The surface this nanobody covers on a DUF960 domain-containing protein from Bacillus is made largely of strands, with neighbouring loops, and mixes hydrophobic side chains with polar and charged ones. Every structure and binding outcome here is computed, with no experimental measurement behind it.

Target sequence: MANELNISGVSPILLQHIKKWRLYRETDRDAIYTIELAAVYHSRTIVVLFKDVSAVTIRDMETLSDLSDGLLHIEMQPQGMYLVEEWEEQTFRFYCRQYEVTEVE

Starting nanobody: ELQLVESGGGLVQAGGSLTVSCAASGFTVSSNDMGWSRQAPGKERELVAYIAFDGKTVYEDTVKGRFTISRDNAKNTLYLQMNSLKPEDTAMYYCARYVLSPTATAYWGQGTQVTVSG

Structure prediction before any mutation:
Amino acid sequence: MANELNISGVSPILLQHIKKWRLYRETDRDAIYTIELAAVYHSRTIVVLFKDVSAVTIRDMETLSDLSDGLLHIEMQPQGMYLVEEWEEQTFRFYCRQYEVTEVE
Amino acid sequence: ELQLVESGGGLVQAGGSLTVSCAASGFTVSSNDMGWSRQAPGKERELVAYIAFDGKTVYEDTVKGRFTISRDNAKNTLYLQMNSLKPEDTAMYYCARYVLSPTATAYWGQGTQVTVSG
């Protein structure tokens, strides 16, 4: 029997040694924001770009600045947006239209 | 060729214990983020227990202290030991392999039914 891939539901991903968490606009001409998360994933340095983010909630700046490891939850919502949250400590939560994962050397 | 096959479900009395197993093929369990989720009739699938590739474990609050996730590298098998079972633990239990990709975050097995009577 083939195992089916499901893009919805619970998807905890352990990210280690979170190096960067940034919220920025790609251009000054619109209000489209990106969150960049740089971390170690399975012994490799990765960057996750969350594109077109909205409804950004941060528990508090101290908790975010102290975050070293995070259990990342990404879930496709019925409207076609992704819900993204740090699940263990609820350090951050936001929606994004898409995300990209890039491995850095 | 990637497969997750759950087994060990069954009927058990409240207060009893049961271990469910997930035999994996096509990948190495100890090198992956793995977990158990469950789905009761009429409810959403929910995470029960999670074990990261490095051994970090996380449990849903209502099972903490009662359930233990573990793995056996020699058998390439994931386990969930369930103690002090309650009727509300009745559900289909699914083994999952979690991955981070732009479109997919989980591979699922077919599930094994656990029914707690009493």

Numbering runs sequentially along each chain, not by an antibody scheme. Each candidate is made from and compared with the running best, initially the starting nanobody.

What is S101D, in CDR3, predicted to do to complex formation?

Result: It is predicted to leave complex formation about the same, and is not kept. Serine's backbone hydrogen bond to target Y99 disappears, and aspartate only grazes target V10 and Y99. New packing elsewhere, including binder P102 against target Y99, may offset the loss.

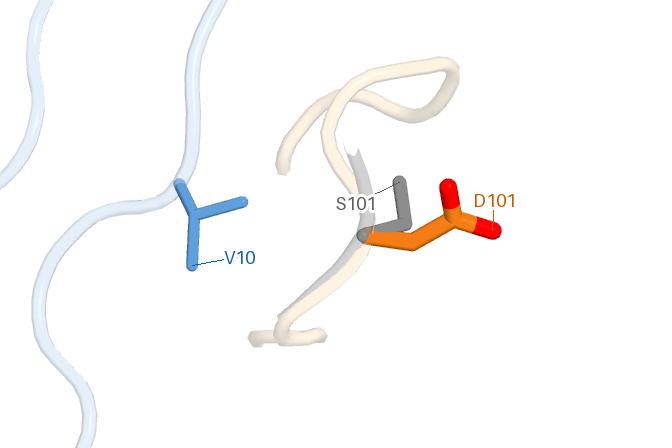
S101D near target V10, with the old side chain gray, the new one orange and the target blue. Each close-up shows one of several predicted models, with close polar atoms joined by dashes; a bond that most other predictions lack is treated as absent in the text.

Would you expect Y98H with L100G, both in CDR3, to help the binder engage?

Result: No, the pair should greatly hinder engagement, and is dropped. Tyrosine rests on target S11 and P12, and leucine on target I13, Y41 and V101; without them, no reliable pose emerges. Lost hydrophobic packing is a plausible cause, though neither mutation can be blamed alone.

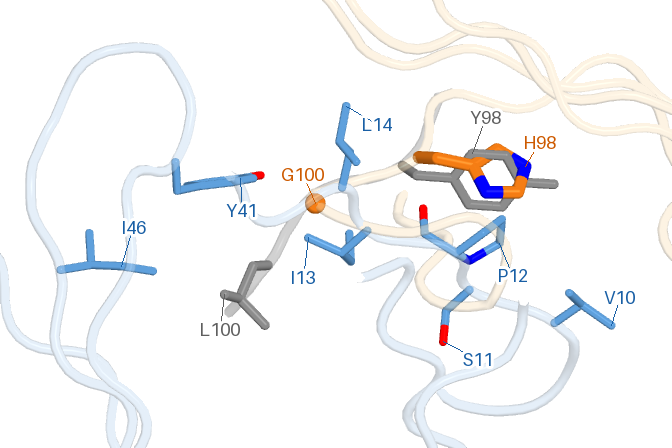
Y98H and L100G laid onto the earlier pose, with target P12, I13 and Y41.

Is the CDR3 variant Y107M likely to gain or lose affinity?

Result: Likely neither; predicted affinity holds, and tyrosine stays. Its ring lies against target L5, whereas methionine merely brushes target E4, suggesting that the ring's contact contributes little.

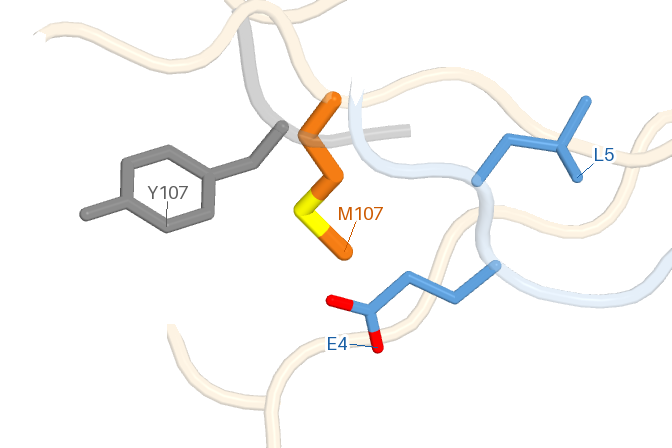
Y107M beside target E4 and L5.

Could N32R in CDR1 with P102Q in CDR3 give a tighter hold?

Result: No, the modelled hold stays similar, and neither is kept. Asparagine hardly reaches target H42, and arginine finds no lasting partner. Glutamine trades proline's backbone hydrogen bond to target Y82 for packing on target E100 and a bond to the backbone of target V101, possibly an even exchange.

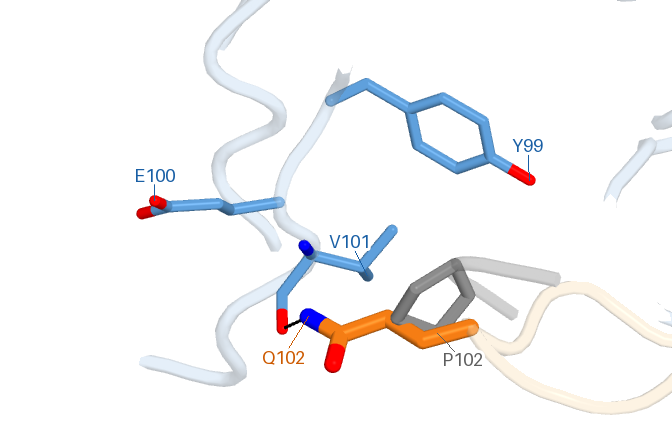
P102Q with target Y99, E100 and V101.

How does N32D look for binding?

Result: Unremarkable, with predicted binding about unchanged, so asparagine stays. Its faint contact with target H42 gives way to no steady contact. Neither charge tried here engages the target, so the position appears peripheral.

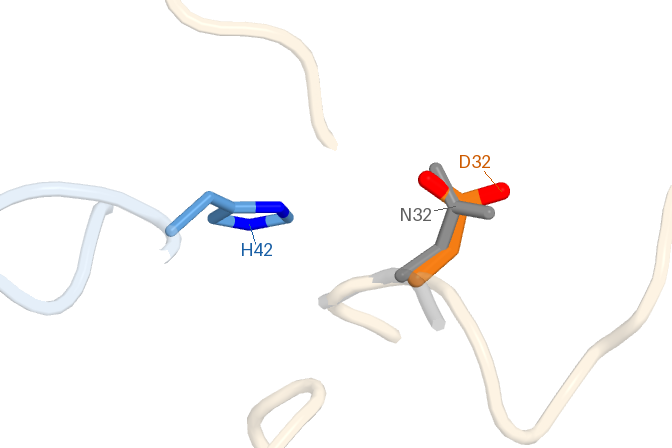
N32D near target H42.

What should D33S, in CDR1, do to complex formation?

Result: Complex formation is predicted to be strongly disfavoured, so aspartate stays. It hydrogen-bonds to target H42, while the serine variant cannot be placed with confidence. Shorter and uncharged, serine probably cannot replace the carboxylate.

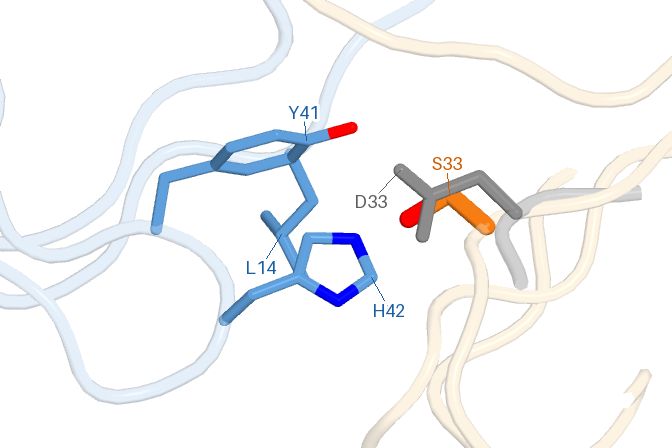
D33S with target L14, Y41 and H42.

Would you expect Y50H, in CDR2, to help engagement?

Result: No, computed engagement seems unaffected, and tyrosine stays. Histidine preserves the packing on target P12 and L71, and hydrogen-bonds to the target backbone at P12 instead of L14. Another aromatic ring apparently suffices. Binder D33 loses its bond to target H42 but gains contact with target I13, so that bond alone may not explain aspartate's importance.

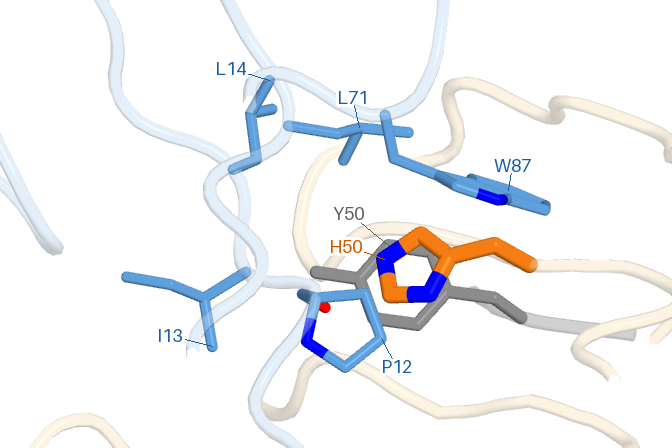
Y50H among target P12, L14 and L71.

Is Y98M with T103V, both in CDR3, likely to gain or lose affinity?

Result: Likely neither; affinity is expected to hold, and the pair is not kept. Methionine covers target S11 and P12 as tyrosine does, suggesting that a large hydrophobic substitute can serve. Binder position 103 only skims the target either way. Binder A104 gains packing on target I74 and a backbone hydrogen bond to target Y99, while binder S101 loses its own bond.

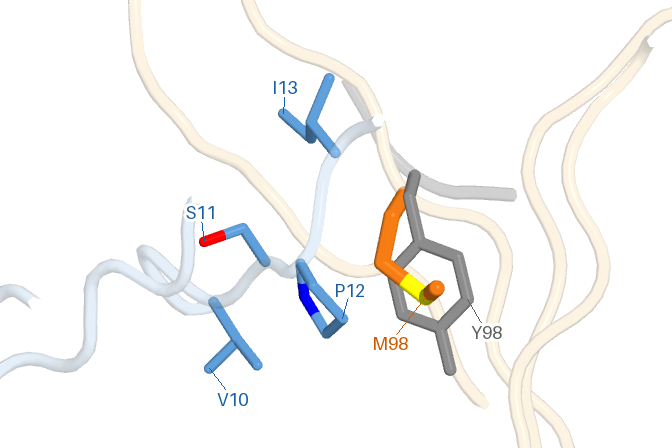
Y98M against target S11 and P12.

Could S101G give the binder a tighter hold?

Result: Yes, a tighter hold is predicted, and this becomes the running best. Glycine retains the backbone hydrogen bond to target Y99. Binder A104 adds its own and settles against target I74, and binder Q110 meets target N3. Glycine's flexibility may let the loop make these contacts without surrendering the old one.

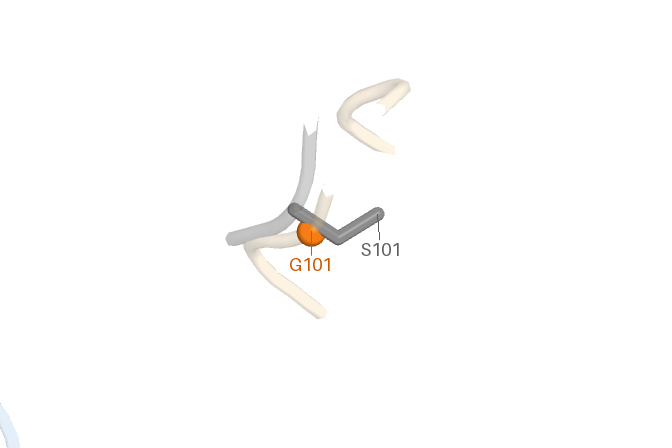
S101G, with no target residue close enough to draw.

How does A104G, in the same loop, look for binding?

Result: Poor; predicted binding deteriorates, and alanine stays. The backbone bond to target Y99 survives, but packing against target I74 goes. Alanine's methyl group probably supplies useful hydrophobic contact.

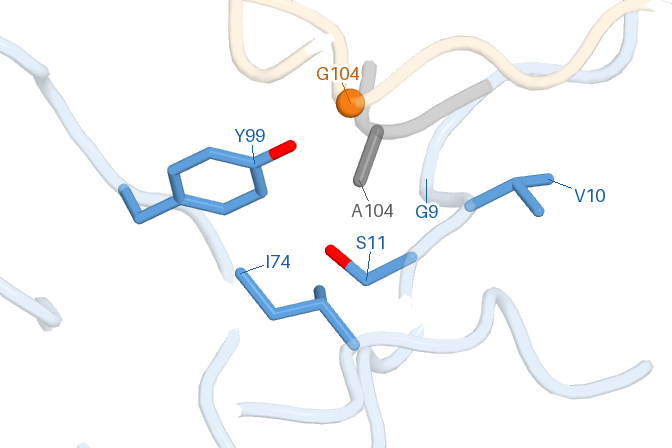
A104G with target S11, I74 and Y99.

What is G101K predicted to do to complex formation?

Result: Little change is predicted, so glycine stays. In place of the backbone bond to target Y99, lysine lies along target V101 and forms a salt bridge with target E103. These contacts may make up for what glycine offers, so small size is not the only option here.

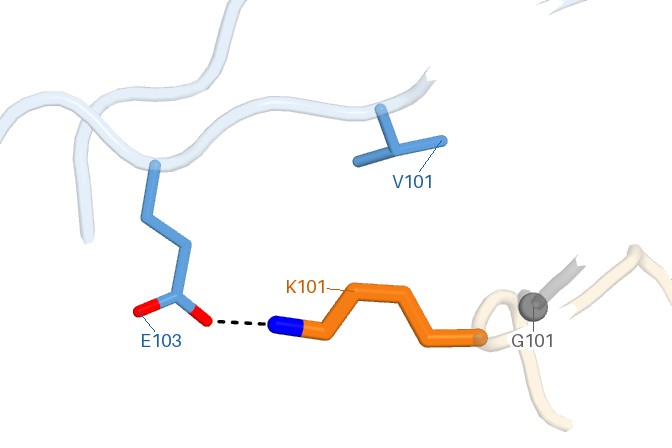
G101K beside target V101 and E103.

Would you expect D33H to help the binder engage?

Result: No, it is expected to hinder engagement severely, and is dropped. Aspartate both touches and hydrogen-bonds to target H42; histidine instead leans on target Y41. With smaller and larger replacements both faring badly, the site seems to prefer a compact acid.

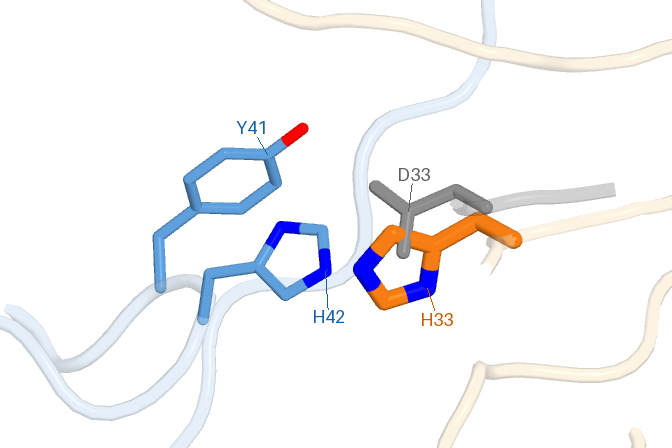
D33H with target Y41 and H42.

Is the Y98T variant likely to gain or lose affinity?

Result: It is predicted to lose affinity, and tyrosine stays. Threonine contacts target S11 and I13 but leaves target P12, and several CDR2 contacts rearrange. Tyrosine and methionine both reach that proline, so threonine may simply be too short.

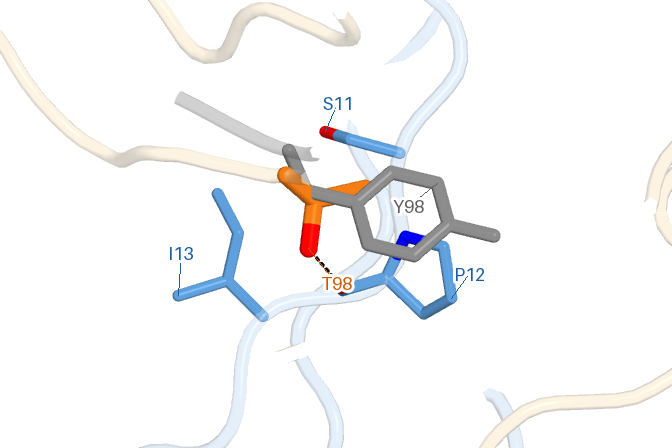
Y98T beside target S11, P12 and I13.

Could F53Y in CDR2 with T105Q in CDR3 tighten the hold?

Result: Yes, the modelled hold is tighter, and both join the running best. Phenylalanine sits against target H42 and S43; tyrosine keeps the histidine contact and hydrogen-bonds to the serine. Glutamine loses threonine's backbone bond to target S11 and scarcely meets it. The added hydroxyl may help, but no candidate separates the mutations.

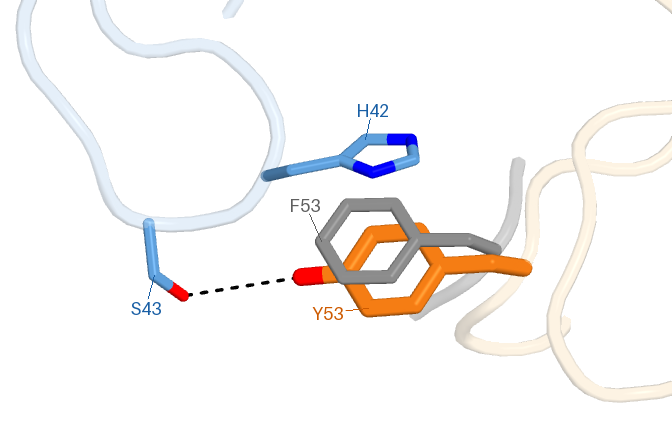
F53Y with target H42 and S43.

How does V58K, in CDR2, look for binding?

Result: Promising: predicted binding improves, making this the running best. Valine touches target L71, W87 and E88. Lysine stretches along target L14, D69, W87 and E88, hydrogen-bonding to the D69 backbone and forming a salt bridge with E88, as binder K64 now does too. A long hydrocarbon stem with a positive tip plausibly suits this hydrophobic patch edged with acids. The gain comes although binder Y53 loses its bond to target S43.

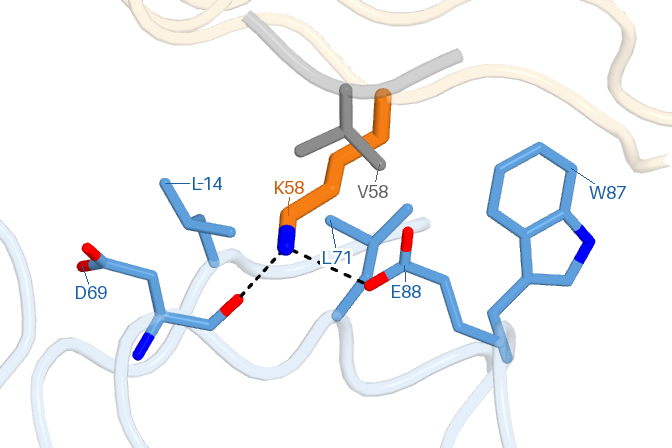
V58K among target L14, D69, W87 and E88.

What should Y50R do to complex formation?

Result: Complex formation is predicted to be strongly disfavoured, and tyrosine stays. Its ring covers target P12, L14 and L71, while arginine retains only L71. Hydrogen bonds from binder D33 to target Y41 and from binder K58 to target D69 also vanish. Unlike tyrosine or histidine, a flexible charged chain probably fits this nonpolar patch poorly.

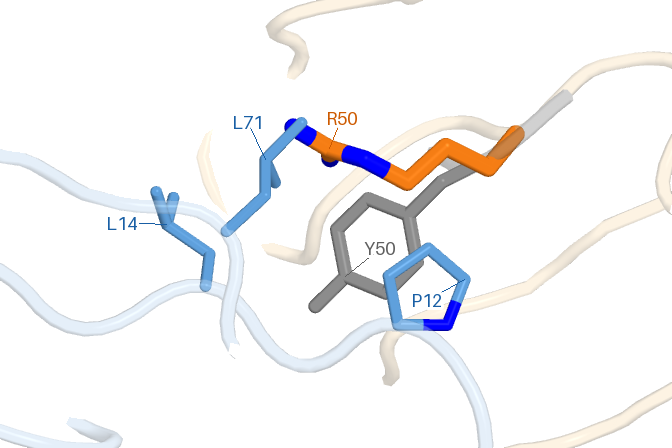
Y50R with target P12, L14 and L71.

Which candidate ranks highest overall?

The one carrying F53Y, V58K, S101G and T105Q. It is predicted to bind far better than the starting nanobody, and its interface is modelled with confidence.

Final sequence: ELQLVESGGGLVQAGGSLTVSCAASGFTVSSNDMGWSRQAPGKERELVAYIAYDGKTKYEDTVKGRFTISRDNAKNTLYLQMNSLKPEDTAMYYCARYVLGPTAQAYWGQGTQVTVSG

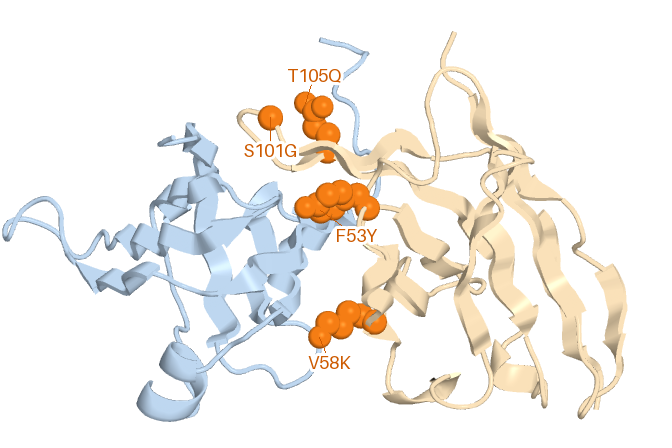
The whole final complex, with the target pale blue, the binder pale orange and side chains that differ from the start as orange spheres.

What does this target want from a binder?

The predictions favour aspartate at binder position 33, facing target Y41 and H42, and an aromatic ring at 50, over target P12, L14 and L71. They favour lysine over valine at binder position 58, beside target D69 and E88. Binder Y53 and Q105 are supported only as a pair.

In CDR3, they favour a side chain at 98 large enough to reach target P12, and alanine over glycine at 104. Glycine suits 101, with lysine about as good. Leucine at 100, against target I13, Y41 and V101, looks worth preserving, though it is never changed alone. Binder positions 32, 102, 103 and 107 appear tolerant of the mutations tried. The changes to avoid are replacing the acid at 33, putting arginine at 50, and trimming the hydrophobic side chains at 98, 104 and probably 100.